# Mutating a minibinder against a Flavobacteriales protein

The target is the Type I restriction enzyme R protein N-terminal domain-containing protein from Flavobacteriales.

Target sequence: MQVPKLNFENDFDLQIKQDKDTFFIYDLARKMWLVLTPEEWVRQHWLHYFHIVKKKNLSSLILEQKLELNGTTKRIDLLVTEKTKPKILIECKAPNIALKEIHFEQIARYNSLIGAQQIIISNGLHHIFAELTETGYQFRKAMD

Starting minibinder sequence: LKFGIDEDYDEVVKRYQLALFRLGLRQSKAEGYKNPKKFKKLLDLYEKKYPDEYKEIIRDFLAQ

Here is the predicted structure of the unmutated complex.
Amino acid sequence: MQVPKLNFENDFDLQIKQDKDTFFIYDLARKMWLVLTPEEWVRQHWLHYFHIVKKKNLSSLILEQKLELNGTTKRIDLLVTEKTKPKILIECKAPNIALKEIHFEQIARYNSLIGAQQIIISNGLHHIFAELTETGYQFRKAMD
Amino acid sequence: LKFGIDEDYDEVVKRYQLALFRLGLRQSKAEGYKNPKKFKKLLDLYEKKYPDEYKEIIRDFLAQ
Repeated sequence: MQVPKLNFENDFDLQIKQDKDTFFIYDLARKMWLVLTPEEWVRQHWLHYFHIVKKKNLSSLILEQKLELNGTTKRIDLLVTEKTKPKILIECKAPNIALKEIHFEQIARYNSLIGAQQIIISNGLHHIFAELTETGYQFRKAMD
Repeated sequence: LKFGIDEDYDEVVKRYQLALFRLGLRQSKAEGYKNPKKFKKLLDLYEKKYPDEYKEIIRDFLAQ
């Protein structure tokens, strides 16, 4: 199990435990212990970022919801909602996976069904921010 | 939180925008071009924004 230090401006108090040779990480929103993987490490950082830094209630953070498109099922990683409306769709990759435009193309397809105002693609070290406007996606260098 | 990628930001954005263009083309074709106004807006936007890449992408798209 390898979990690098990620590019977040905060040190989060992530709950980790070990049972024999397996590490687990606690998901505050789903109130369950998950097997700690490199991708789960990234996802839990984004969960804590929105909860701790952006002050979002855990109930407004939806994780791993199933979505169907053209007979294919995708489990979205993290959706930030506001009064049940989708606001930010986050796609998480393991830190060793380079972010590529094909990844954004794929999540933008799914966002046509979800309607989130913003997309984030992140491997925890690098982050791509895009805002959906009337004229298409506008990319930003930083999150507000 | 910041971009963080050790590449020219404008070049990264261009690659991502062109991927969206290709997606829009494929979606219009898959729908049988049922919304010609939307299709024309897509073409006009990217021809203005990235004219050289537009020509190449359109050439490849029409060759399929």

Every structure and outcome here is predicted, and none comes from a measurement.

## Round 1: Tyr9→Ala

What happens when Tyr9, in the starting binder's first helix, becomes alanine?

Prediction: Computed binding goes up, and this variant becomes the parent, the design on which further mutations are made. Tyr9 lies against target Phe139, Arg140 and Lys141 and hydrogen-bonds to their backbone, whereas alanine touches only Lys141. That lysine gains a salt bridge with binder Asp10 and contact with binder Val13, so removing the ring may let its neighbours engage better.

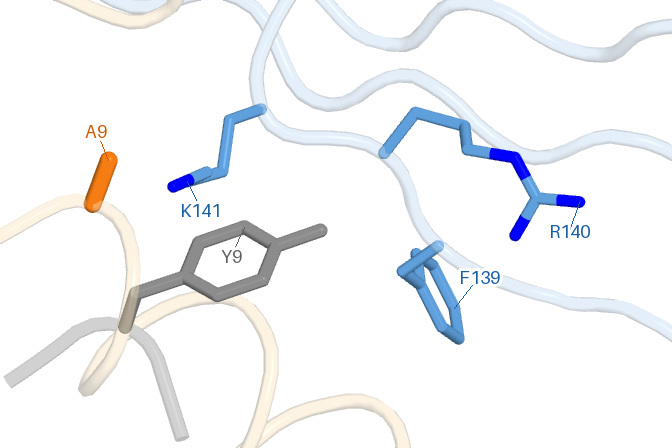
Tyr9→Ala beside target Phe139, Arg140 and Lys141, with the old side chain gray, the new one orange and target residues blue. Dashes in these pictures mark polar contacts in a single prediction; some don't hold up in repeat predictions, and the text doesn't count them.

## Round 2: Lys2→Val

How does the binder respond to valine in place of Lys2, in its N-terminal loop?

Prediction: Computed binding falls sharply, so the parent stays. Lys2 makes a backbone hydrogen bond to target Asn7, while the valine variant cannot be placed reliably on the target. Valine could in principle make the same bond, so the contacts leave this loss unexplained.

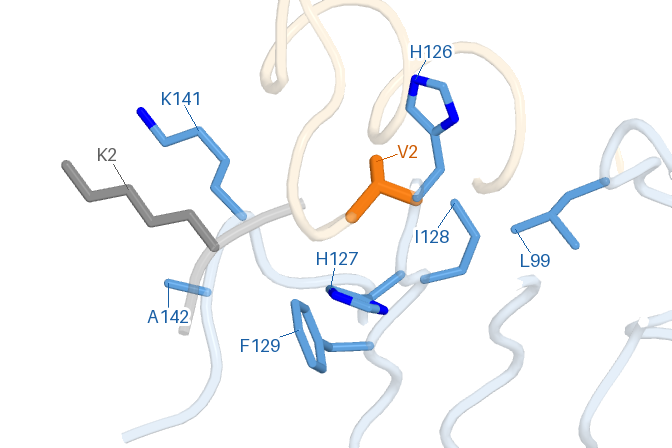
Lys2→Val laid onto the parent's pose, near target His127, Phe129, Lys141 and Ala142.

## Round 3: Leu20→Ala

What follows from shortening Leu20, in the binder's first helix, to alanine?

Prediction: A large rise in computed binding makes this the new parent. Leucine touches target Phe104, Tyr137 and Phe139. Alanine keeps Phe104 and Tyr137, and binder Ala19 and Leu23 now reach Phe104 too. The small side chain probably lets the helix settle more snugly against this aromatic patch.

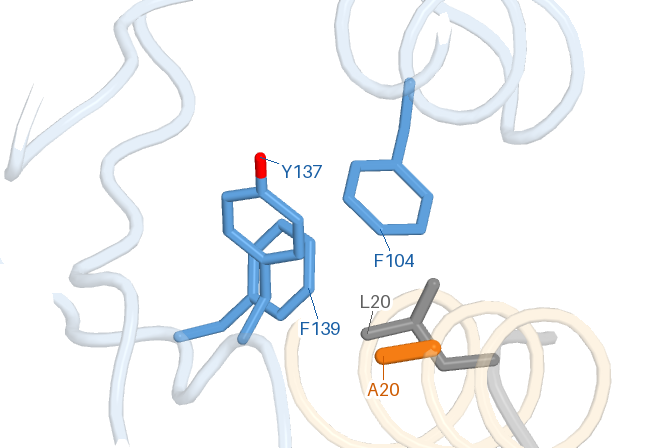
Leu20→Ala with target Phe104, Tyr137 and Phe139.

## Round 4: Leu42→Asp

What does aspartate do in place of Leu42, in the binder's second helix?

Prediction: Computed binding drops steeply, and Leu42 is kept. Either residue only grazes target Thr135, but binder Ala19 and Leu23 lose their contact with target Phe104. Aspartate is charged and a poor helix former, so it may disturb the fold that positions the first helix.

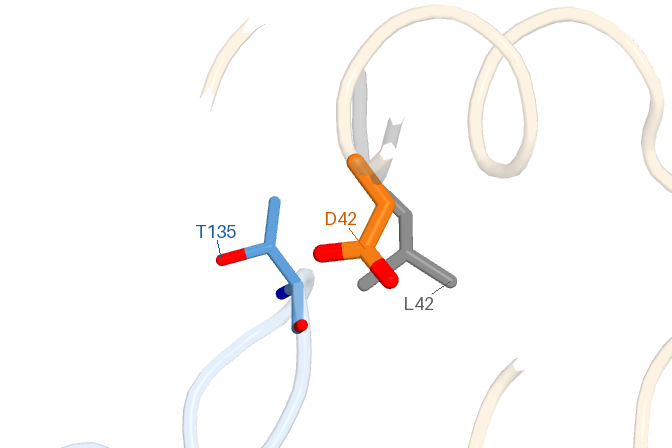
Leu42→Asp beside target Thr135.

## Round 5: Leu1→Ser + Tyr46→Arg

How does the binder fare with serine at its N-terminus and arginine at position 46 in its second helix?

Prediction: The pair sends computed binding far down, and neither mutation is retained. Leu1 nestles against target Phe8, Trp46, Tyr49 and His127, with backbone hydrogen bonds to Glu9 and Met143, while serine merely brushes target Asn7. Arg46 loses the tyrosine's light contact with target Tyr137 and Gln138. Binder Phe3 also loses its backbone bonds to target His127 and Lys141. An unanchored loop is a plausible cause, although this round cannot separate the two mutations.

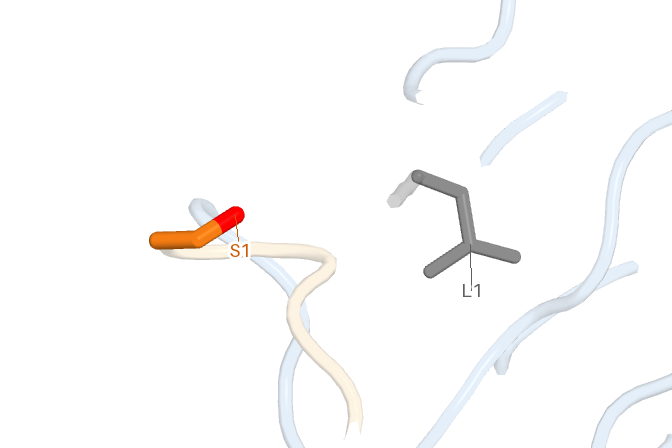
Leu1→Ser, with the parent laid onto the variant's pose.

## Round 6: Gly4→Met

Does it matter if Gly4, in the binder's loop, becomes methionine?

Prediction: Computed binding holds about level, and the parent is unchanged. Glycine's backbone hydrogen bond to target His126 gives way to methionine packing against the same residue, apparently an even trade.

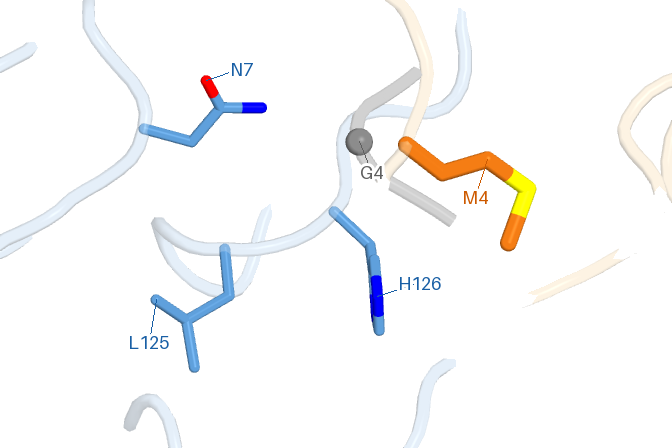
Gly4→Met near target Asn7, Leu125 and His126.

## Round 7: Gln17→Ile

What is the effect of isoleucine in place of Gln17, in the binder's first helix?

Prediction: There is a large fall in computed binding, so glutamine stays. Gln17 hydrogen-bonds to the backbone of target Tyr137 and Phe139 and rests against Gln138. The variant has no dependable bound structure to inspect, but isoleucine's side chain cannot form hydrogen bonds, which may account for the loss.

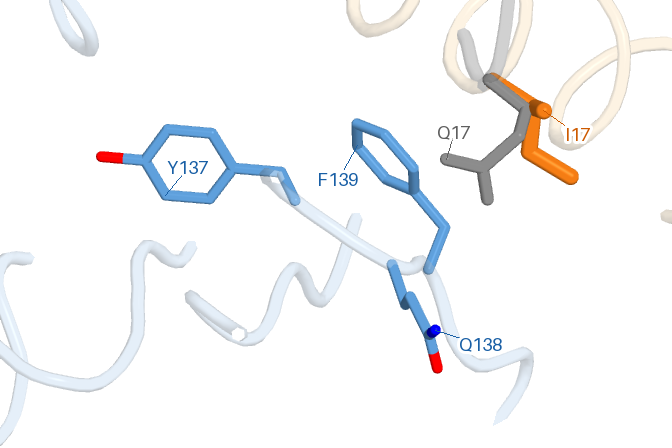
Gln17→Ile with target Tyr137, Gln138 and Phe139.

## Round 8: Ile5→Gly + Gln17→Asn

What happens when the binder's loop residue Ile5 becomes glycine and its Gln17 becomes asparagine?

Prediction: Computed binding rises, and both mutations pass into the parent. Ile5 leans on target His126, which glycine hardly reaches, though binder Phe3 now packs there. Asn17 keeps the hydrogen bond to the backbone of target Phe139 and lies against that residue, giving up Tyr137 and Gln138. Binder Asp10 and Val13 gain packing with target Lys141 and Arg140, respectively. The shorter amide may draw the helix closer, but either mutation could be responsible for the gain.

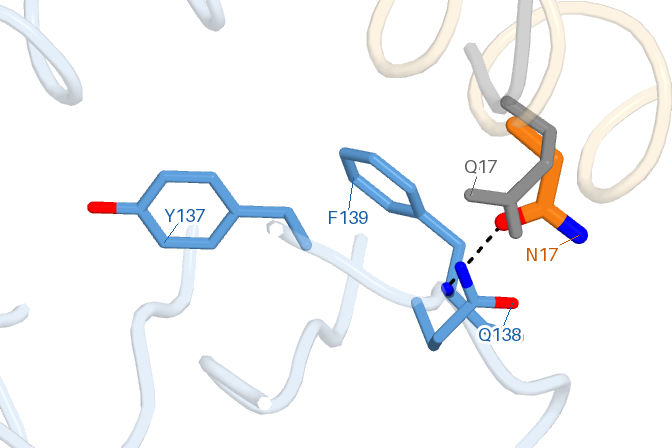
Gln17→Asn with target Tyr137, Gln138 and Phe139.

## Round 9: Lys2→Glu + Gly4→Asp

How do acidic residues at positions 2 and 4 of the binder's loop affect it?

Prediction: Together they lower computed binding, and both are dropped. Lys2 lightly touches several target residues, including His127 and Ala142, whereas glutamate settles on Ala142. Asp4 loses glycine's faint contacts with target Asn7, Leu125 and His126. Binder Phe3 also loses its backbone bond to His127, suggesting that one or both mutations shift the loop.

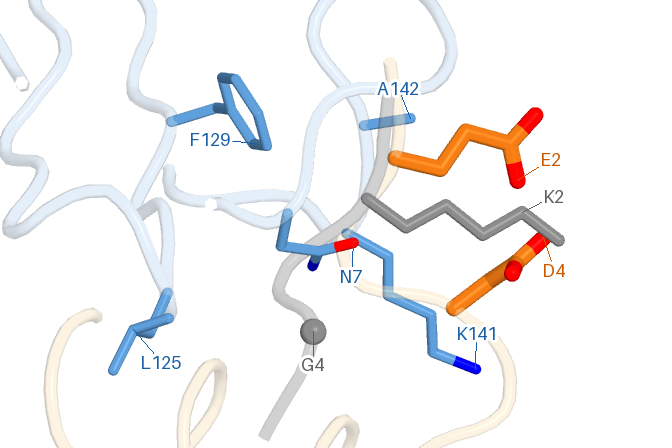
Lys2→Glu + Gly4→Asp with target Asn7, Leu125, Phe129, Lys141 and Ala142.

## Round 10: Tyr16→Phe

What comes of removing the hydroxyl from Tyr16, in the binder's first helix?

Prediction: Computed binding is essentially unchanged, and the parent keeps tyrosine. Phenylalanine loses the hydrogen bond to the backbone of target Lys100 but still packs against Lys100, Glu101, Phe104, Ile128 and Phe139. The ring seems to matter more than the hydroxyl.

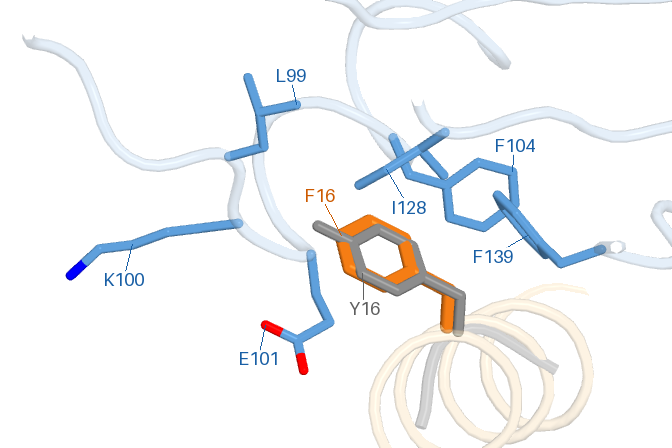
Tyr16→Phe among target Lys100, Glu101, Phe104, Ile128 and Phe139.

## Round 11: Leu1→Lys

How does lysine compare with leucine at the binder's N-terminus?

Prediction: With lysine, computed binding goes down, so Leu1 remains. The packing against target Phe8, Trp46, Tyr49 and His127 and the backbone bonds to Glu9 and Met143 give way to glancing contacts with Glu9, Tyr49, Lys141 and Ala142. This aromatic pocket appears to prefer a hydrophobic side chain, which also fits the serine variant in round 5.

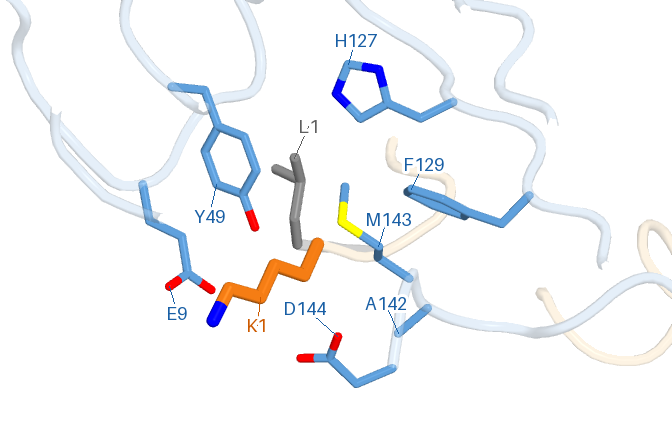
Leu1→Lys near target Glu9, Tyr49, His127, Ala142 and Met143.

## Round 12: Ala20→Ile

What happens when Ala20, in the binder's first helix, becomes isoleucine?

Prediction: Computed binding declines steeply, and alanine is kept. Isoleucine touches target Phe104 and trades Tyr137 for Phe139, while binder Tyr16, Ala19 and Leu23 all lose Phe104. Its bulk probably props the helix away from the patch, as leucine seems to do.

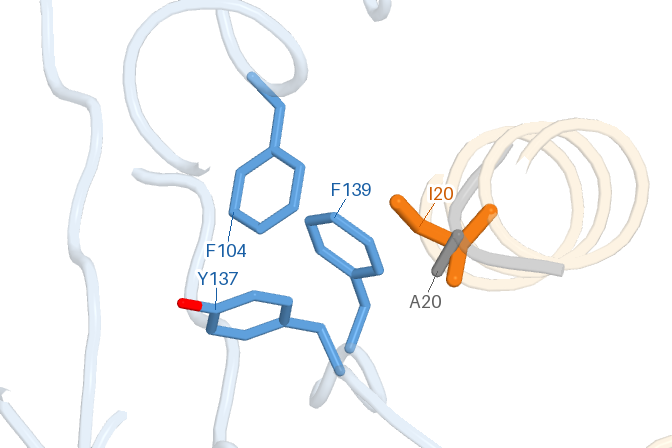
Ala20→Ile with target Phe104, Tyr137 and Phe139.

## Round 13: Ala20→Lys

And what if binder Ala20 becomes a long, flexible lysine?

Prediction: Computed binding ends up far below that of the parent, which stays. Alanine fits against target Phe104 and Tyr137, but no trustworthy pose emerges for the lysine variant. Size is a likely problem, as with leucine and isoleucine, and burying a charge could add to the cost.

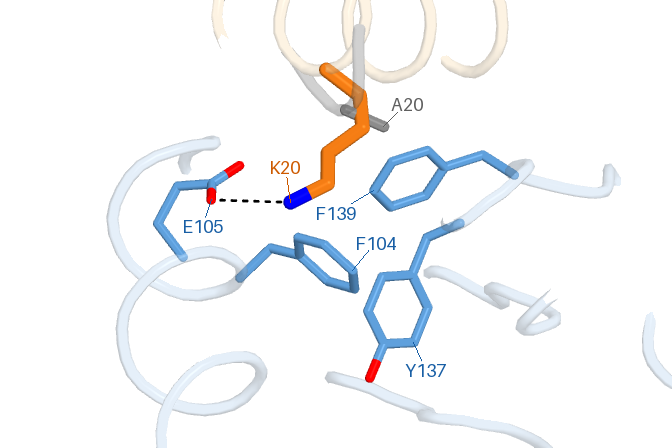
Ala20→Lys with target Phe104, Glu105, Tyr137 and Phe139.

## Round 14: Val13→Glu

What does glutamate do in place of Val13, in the binder's first helix?

Prediction: It brings computed binding down sharply and is not carried forward. Valine sits against target Phe139, Arg140 and Lys141. Glutamate loses Arg140 and forms no salt bridge with either basic residue. Despite the nearby positive charges, this spot seems to reward nonpolar packing.

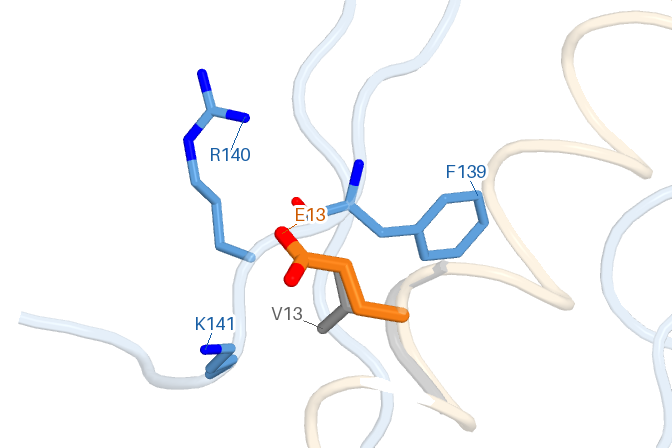
Val13→Glu beside target Phe139, Arg140 and Lys141.

## Round 15: Tyr46→Ile

How does the binder respond when Tyr46, in its second helix, becomes isoleucine?

Prediction: Little changes in computed binding, and tyrosine stays. Its hydrogen bond to target Gln138 disappears, isoleucine finds no lasting contact, and binder Ala19 loses target Phe104. The bond looks dispensable, which points toward Leu1→Ser as the cause in round 5, though arginine alone is untested here.

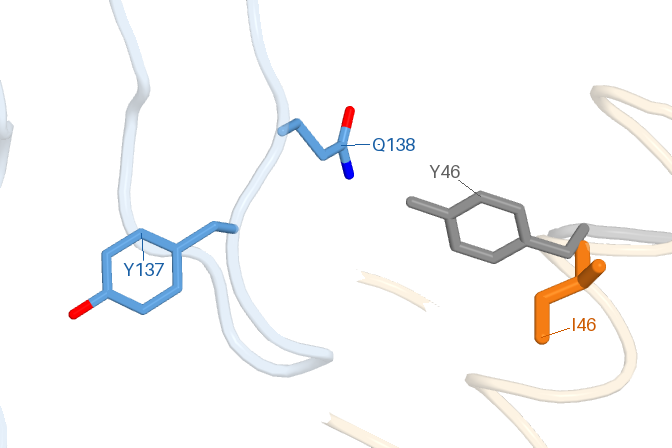
Tyr46→Ile near target Tyr137 and Gln138.

## Round 16: Lys41→Arg

What results from exchanging Lys41, in the binder's second helix, for arginine?

Prediction: Computed binding stays about the same, so the parent keeps lysine. Lys41 forms a salt bridge with target Glu134, while arginine only skims Glu134 and Thr135. The bridge probably contributes little, as is common for charge pairs exposed to water.

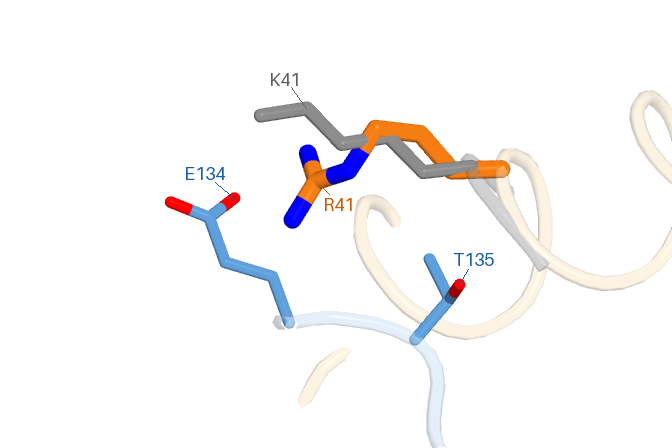
Lys41→Arg beside target Glu134 and Thr135.

## Round 17: Asn17→Val

How does valine compare with the similarly sized Asn17 in the binder's first helix?

Prediction: Valine lowers computed binding greatly, and asparagine remains. Valine still touches target Phe139 but loses the hydrogen bond to its backbone. Binder Asp10 and Val13 also lose packing along target Arg140 and Lys141, and new contacts elsewhere do not make up for it. Taken with isoleucine in round 7, this suggests that the position favors an amide over a branched, nonpolar side chain.

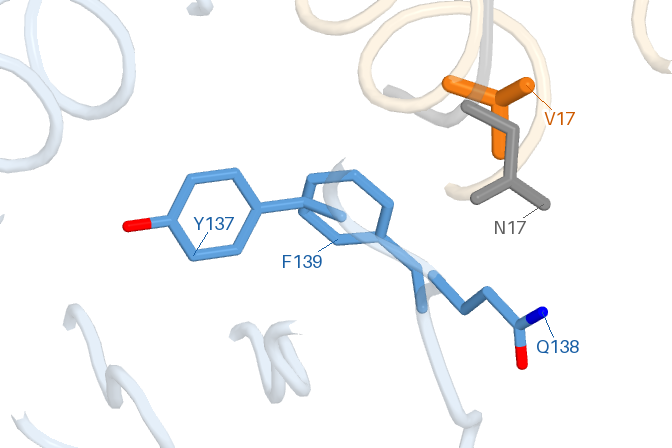
Asn17→Val with target Tyr137, Gln138 and Phe139.

## Round 18: Tyr16→Val + Lys38→Asn

What happens with valine at position 16 in the binder's first helix and asparagine at position 38 in its second?

Prediction: Computed binding goes down by a wide margin, and the parent stands. Valine keeps target Ile128 and Phe139 but loses Lys100, Glu101 and Phe104. Asn38 rests against target Glu134, which lysine only brushes, and binder Arg26 loses its salt bridge with target Glu105. Since phenylalanine is tolerated at position 16, the missing ring is a likely cause, but neither mutation is tested alone.

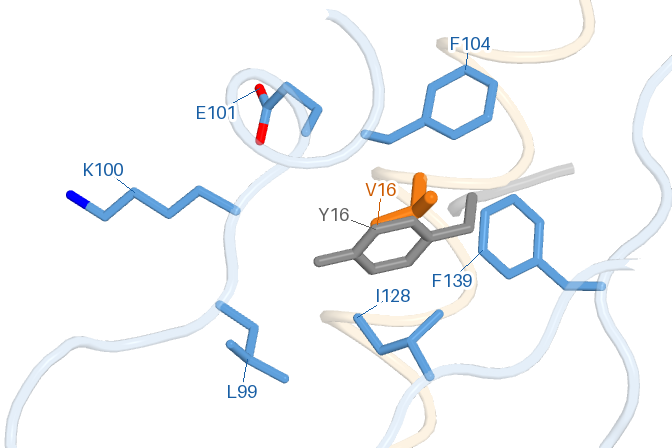
Tyr16→Val with target Lys100, Glu101, Phe104, Ile128 and Phe139.

## The best design

The best design is the parent from round 8, carrying Ile5→Gly + Tyr9→Ala + Gln17→Asn + Leu20→Ala. Its computed binding is far above that of the start, and its interface is predicted with confidence.

Final sequence: LKFGGDEDADEVVKRYNLAAFRLGLRQSKAEGYKNPKKFKKLLDLYEKKYPDEYKEIIRDFLAQ

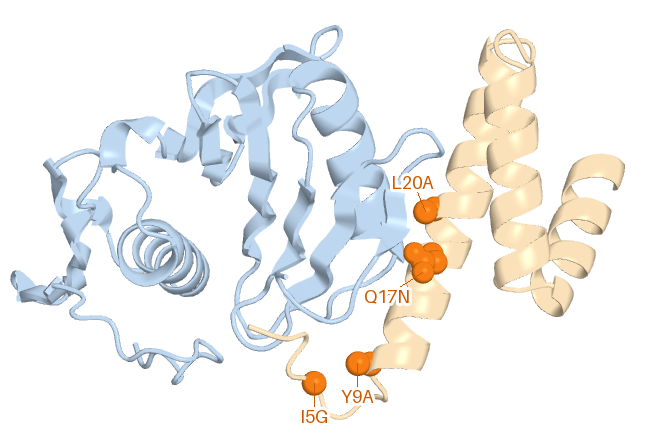
The final complex, with the target pale blue, the binder pale orange and side chains that differ from the start as orange spheres.

## What this target wants from a binder

The predictions favor an N-terminal loop anchored by a hydrophobic residue, with binder Leu1 among target Phe8, Trp46, Tyr49 and His127. Nearby, the backbone of binder Phe3 pairs with target His127 and Lys141.

Along the binder's first helix, they favor small alanine at position 9, nonpolar valine at 13, an aromatic ring at 16 and an amide at 17 that can hydrogen-bond to the backbone of target Phe139. Alanine does best at 20, apparently because it lets neighbouring residues reach target Phe104. The polar contacts of binder Lys41 and Tyr46 seem to matter less.

The predictions argue against bulk at binder position 20, charge at 1 or 13, branched nonpolar residues at 17, and the acidic pair at 2 and 4. They also disfavor valine at 2 and aspartate at 42, so a residue that makes little contact with the target is not necessarily free to change.